Reshaping a minibinder for ribulose-phosphate 3-epimerase

The starting design is a 93-residue minibinder that lays its second and third helices across loops and helices of a bacterial ribulose-phosphate 3-epimerase. Every structure and binding outcome here is a prediction, with no measured affinity behind it.

Target: MSAQDIWVAPSLLAADPLNFETESKSVEDAGADLHHVDVMDGHFVPNLTFGIPFVKALKKVSGIPLDVHIMISNPDEMAMEYVKAGADYLLFHVEAATHAHRLTQVIAEAGAKPGLAINPGTSLSLLEPLLPFVKMINVMSVNPGFGGQKFIRESLSRISWLRNEIEKRSLDMRIQVDGGVNKETVGSVVEAGADVLVAGTAVYGASDRKAAIELLKNQNS

Starting design: GVRIMTNEEFEEELKKLEEALEELRKEALDKDDKEVLEYLEARLERIIKYFEENGNGDDDARLFLQYLIAQLNDAIEEFSYSLEASREAKEEQ

On binder helix 2, Y39, R43 and R46 gather around target D16. Helix 3 runs from target P17 and L18 past G147 and T201 toward K150 and E184. Swaps always refer to the binder, and each variant is built on and compared with the running best.

Q: What do E35Y, R43K, E78I and Y81V do together?

A: They bring a large predicted loss. The original residues hydrogen-bond to target S207, A14, T201 and G148, respectively. Removing those polar groups may matter, but the variant cannot be placed reliably, and no single swap can be blamed.

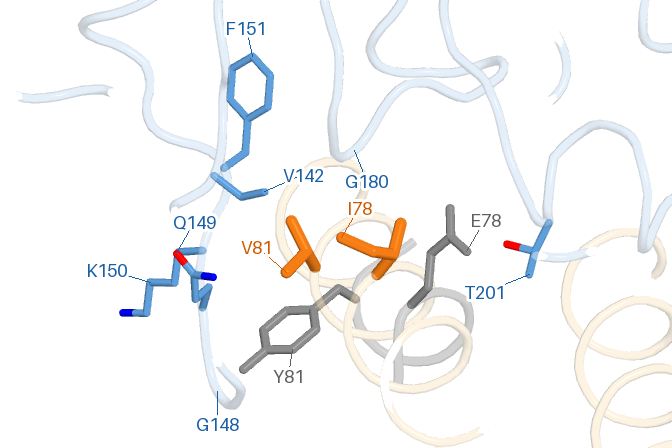
Y81V and E78I, with old side chains gray, new ones orange and target residues, including G148, K150 and T201, blue. These views use one predicted model apiece and draw its polar contacts as dashes; the text follows the consensus of the predictions, so the two can differ.

Q: How about Y39N, R46M, E78Q and A89Y?

A: This set is predicted to weaken binding greatly. It removes the ring lying against target Y204 and the charge paired with target D16, and alters the partner of target T201. Where the variant would sit is uncertain.

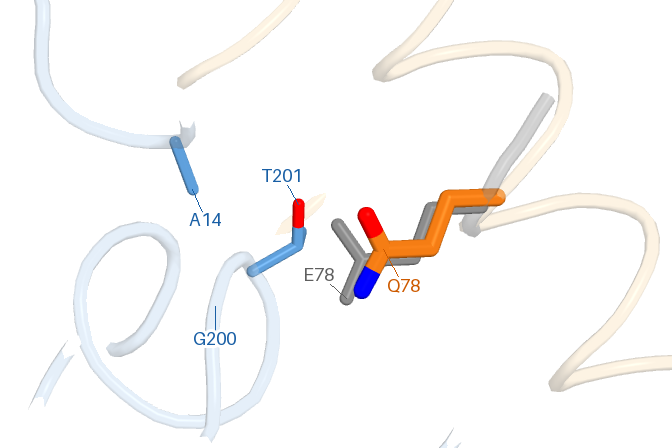
E78Q, overlaid on the earlier design's pose, near target A14, G200 and T201.

Q: What does V36N do alone?

A: It is expected to hurt. Asparagine rests on target G205 as valine does, but binder D33 loses its salt bridge to target K183. A polar amide may suit this spot less than a nonpolar side chain.

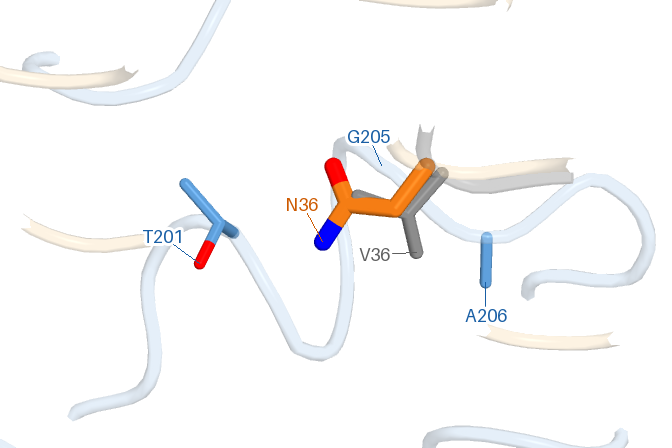
V36N beside target T201, G205 and A206.

Q: What follows from D30G, D33E, F64H and S86R?

A: The predicted effect is negative. Positions 30 and 33 give up their salt bridges to target K183, although binder D32 picks one up. H64 only grazes target L18, and R86 puts positive charge near that same lysine. Any of these could contribute.

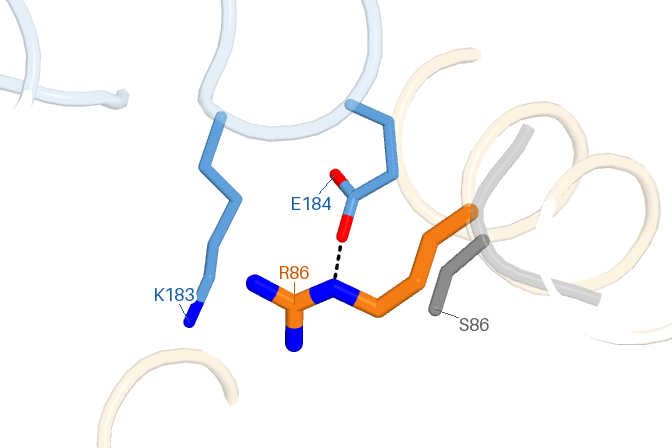
S86R beside target K183 and E184.

Q: Does reversing a charge with E45K matter?

A: Predicted binding is essentially unchanged, plausibly because neither side chain makes lasting contact with the target. The starting design remains the running best.

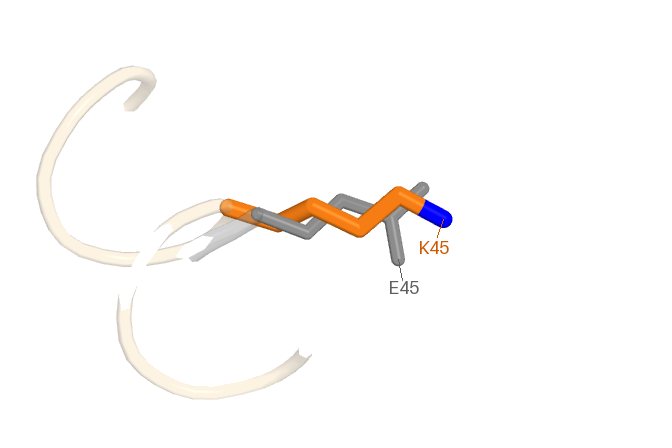
E45K, with no target residue close enough to draw.

Q: What happens with V36A?

A: This swap is expected to reduce affinity. Valine's packing on target G205 gives way to a hydrogen bond between backbones, and binder E78 loses a hydrogen bond to target T201. Together with V36N, this suggests that valine's nonpolar bulk is useful.

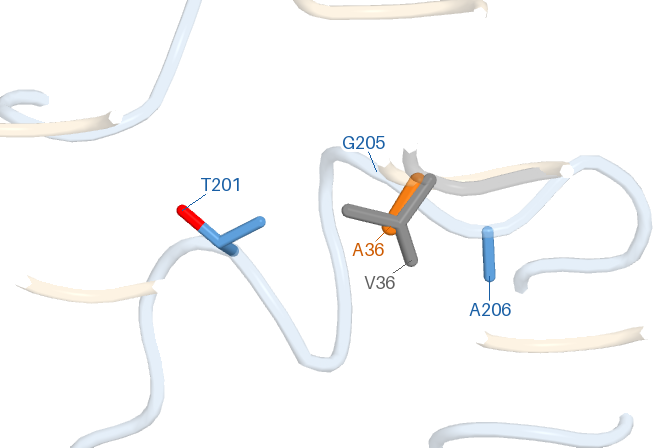
V36A near target T201, G205 and A206.

Q: How does D74N fare?

A: It gives a large predicted gain and becomes the running best. Aspartate merely lies against target G147, whereas asparagine hydrogen-bonds to target N47. The amide is about the same size but uncharged and able to donate hydrogen bonds, which may suit these loops better. Elsewhere, binder E35 and R43 gain bonds to the target backbone, and D32 replaces D33 opposite target K183.

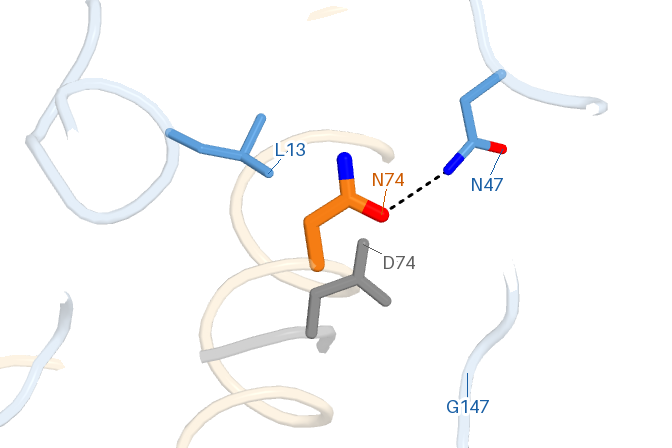
D74N among target L13, N47 and G147.

Q: What about E35D, Y39K, Y67I and K90E?

A: The predicted effect is strongly negative. The old residues touch target S207, E23, P17 and E184, respectively. Losing the aromatic rings may be costly, but without a dependable model of the complex, the new contacts are unknown.

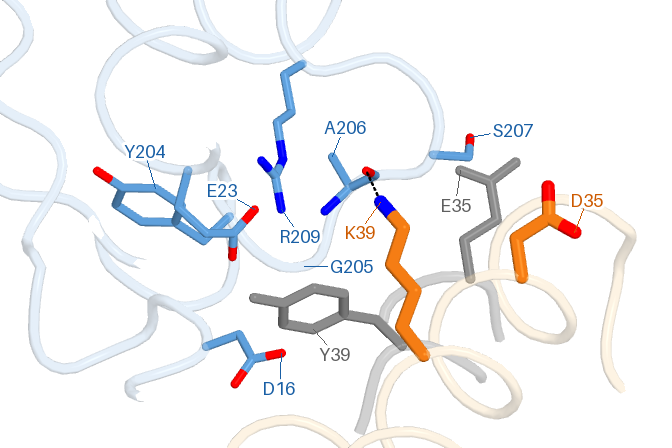
Y39K and E35D near target D16, E23, Y204 and S207.

Q: What does R43M change?

A: It is predicted to strengthen binding and is carried forward. Arginine's hydrogen bonds to the backbone of target A14 and A15 disappear, while methionine packs against target D16 and P17. Binder Q71 now bonds to the backbone of target L12 and A15. The added packing and this rearrangement seem to outweigh the lost bonds.

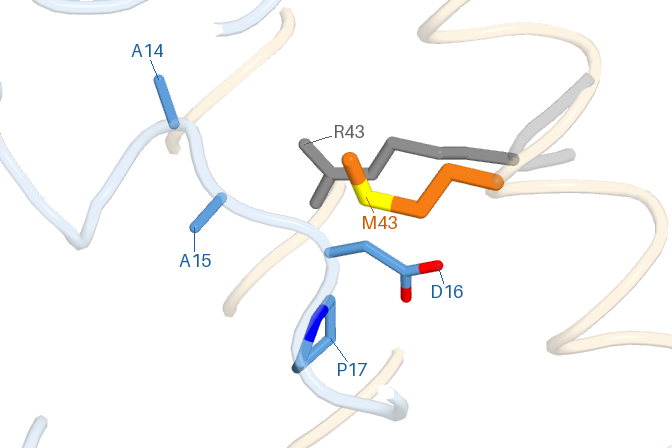
R43M alongside target A14, A15, D16 and P17.

Q: Does trimming a side chain with E84A make a difference?

A: The predicted effect is neutral, so the running best stays. Glutamate leans on target K150 and alanine on neighboring Q149, apparently an even trade.

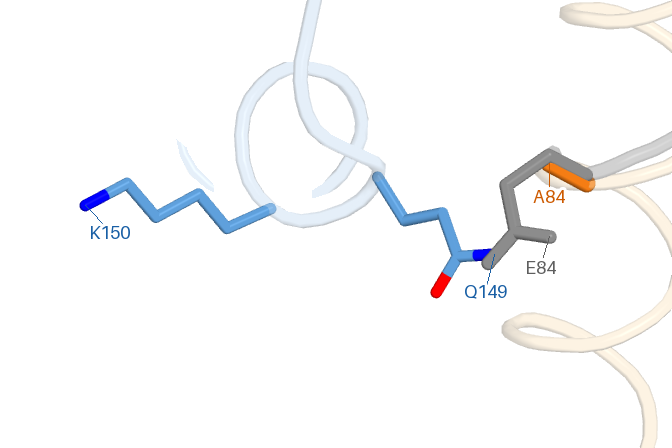
E84A next to target Q149 and K150.

Q: What comes of Y39M?

A: It is expected to hurt badly. Tyrosine hydrogen-bonds to target E23 and the backbone of target A14 and D16, while packing against target E23, Y204 and G205. Methionine keeps only the G205 contact. The pairing of a broad ring with a hydroxyl appears to anchor helix 2.

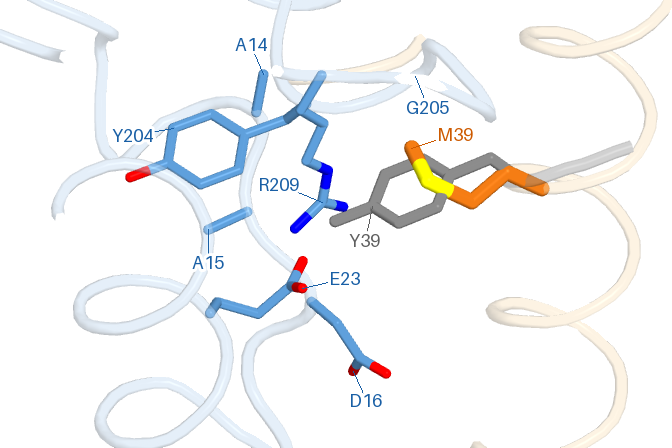
Y39M among target A14, D16, E23, Y204 and G205.

Q: How do V36H, Y50V, E88Y and K90Y work out?

A: A large loss is predicted. H36 adds hydrogen bonds to target T201 and V50 meets target L18, but the binder shifts. Positions 88 and 90 let go of target K150 and E184, and the salt bridges to target K183 break. The new contacts apparently cannot compensate.

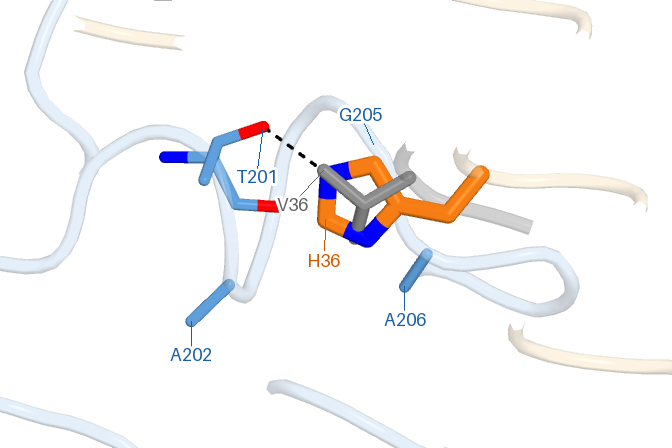
V36H near target T201, A202 and G205.

Q: What if D32S, E35D, M43L and R46K come together?

A: Predicted affinity holds about level, and the swaps are not kept. Each replacement does a similar job, which may explain why: S32 hydrogen-bonds to target K183 in place of a salt bridge, D35 still bonds to target S207, and L43 and K46 keep the packing and salt bridge with target D16.

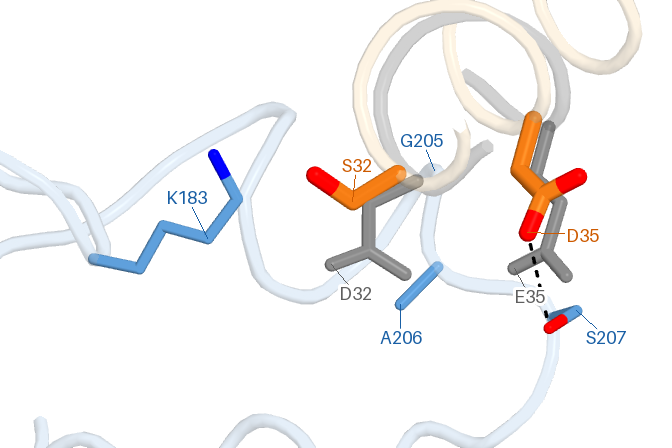
E35D and D32S near target K183 and S207.

Q: And Y39E, M43I, E78Q and E88Y?

A: These are expected to reduce affinity sharply. No trustworthy placement emerges to explain it. Glutamate at 39 would remove the ring and bring negative charge toward target D16 and E23, a plausible cause given Y39M, though not isolated here.

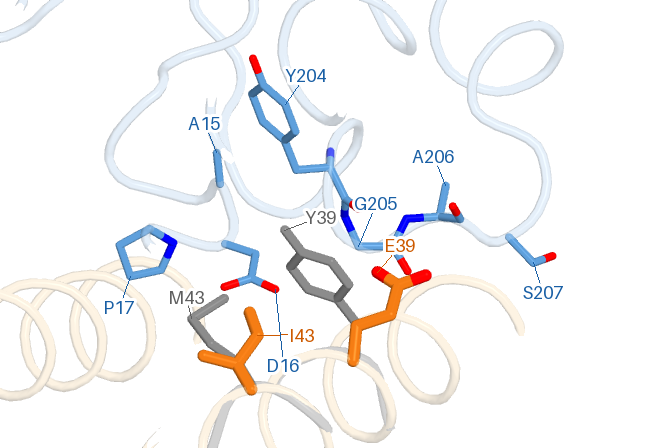
Y39E and M43I, overlaid on the earlier design's pose, near target D16, P17 and Y204.

Q: What does shortening an acid with E78D do?

A: Predicted binding scarcely moves, and glutamate stays. Aspartate preserves the packing on target G200 and T201 and the hydrogen bonds to the latter, so either length seems to serve.

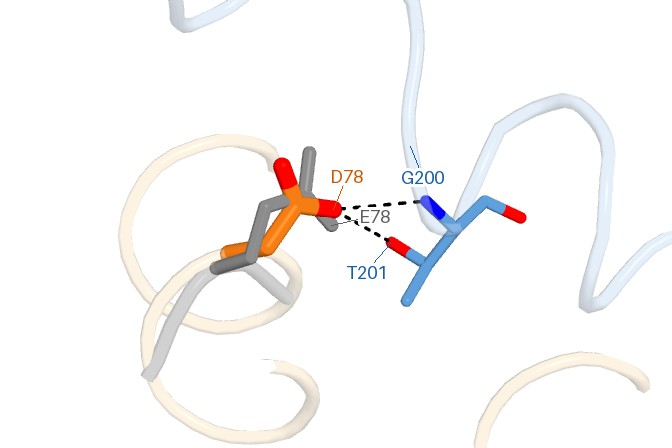
E78D beside target G200 and T201.

Q: Where do D30K, I47K, Y50P and E88A lead?

A: To a predicted loss. Position 30 switches its salt bridge from target K183 to E184, and K47 takes over target D16 from binder R46. A88 lacks glutamate's bond to the backbone of target F151. Proline may also disturb helix 2, but these effects cannot be separated.

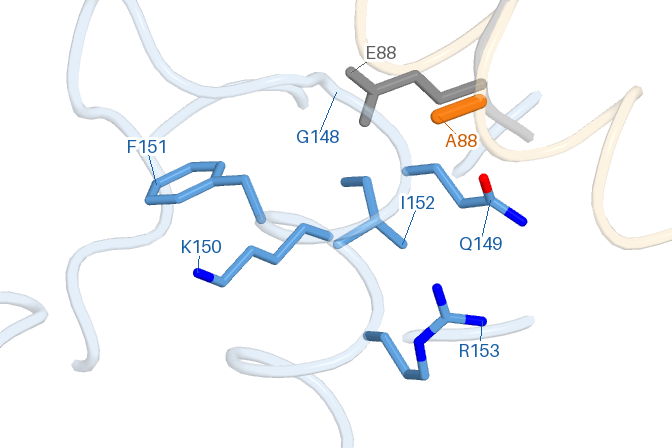
E88A near target G148, Q149, K150 and F151.

Q: What is the effect of Y67F, L68A, Q71I and E84A?

A: The set is expected to enhance affinity and is kept. F67 retains tyrosine's contact with target F20 and adds target T49 and F50. I71 gives up glutamine's bonds to the target backbone, stays against target L13 and P17, and also reaches target F50. A68 keeps target P17 but leaves L18, and A84 only brushes target Q149. Since E84A alone is neutral, broader nonpolar packing is a likely explanation, though no one swap can take the credit.

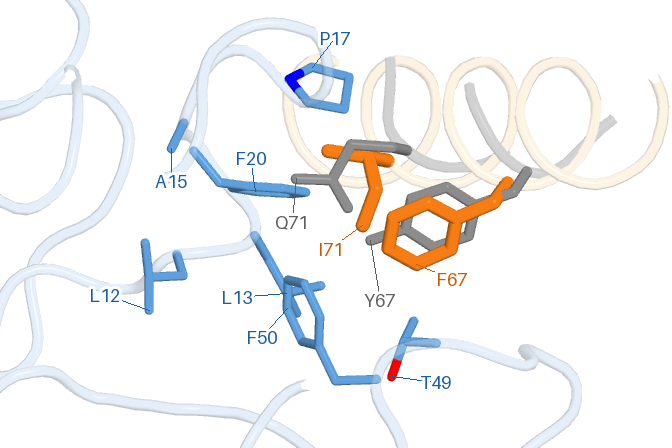
Q71I and Y67F among target L13, P17, F20, T49 and F50.

That variant is the overall best, a large predicted gain over the start with a confidently modelled interface. It carries R43M, Y67F, L68A, Q71I, D74N and E84A.

Final design: GVRIMTNEEFEEELKKLEEALEELRKEALDKDDKEVLEYLEAMLERIIKYFEENGNGDDDARLFLQFAIAILNNAIEEFSYSLAASREAKEEQ

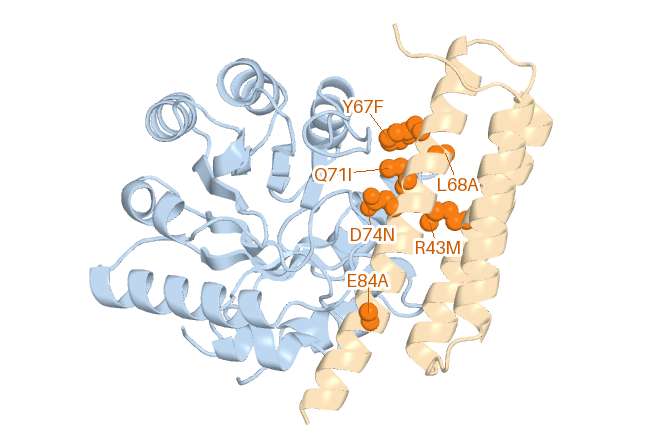
The final complex, with the target pale blue, the binder pale orange and side chains that differ from the start as orange spheres.

Against this target, the predictions favor tyrosine at binder position 39, bonding to target E23 and nearby backbone, with valine at 36 against target G205. They favor nonpolar side chains over the target patch of L13, P17, F20 and F50: methionine at 43, plus phenylalanine at 67 and isoleucine at 71, which are tested only within a set. At 74 they strongly prefer asparagine to aspartate, although its bond to target N47 is not among the final design's contacts.

Around that core, the favored designs keep an acid of either length at 78 for target T201, a positive charge at 46 for target D16, and acidic or hydrogen-bonding partners at 30 and 32 for target K183. Positions 45 and 84 tolerate the swaps tried. The predictions argue most clearly against replacing Y39 and against making V36 smaller or polar. More tentatively, they discourage positive charge near target K183 and proline within helix 2.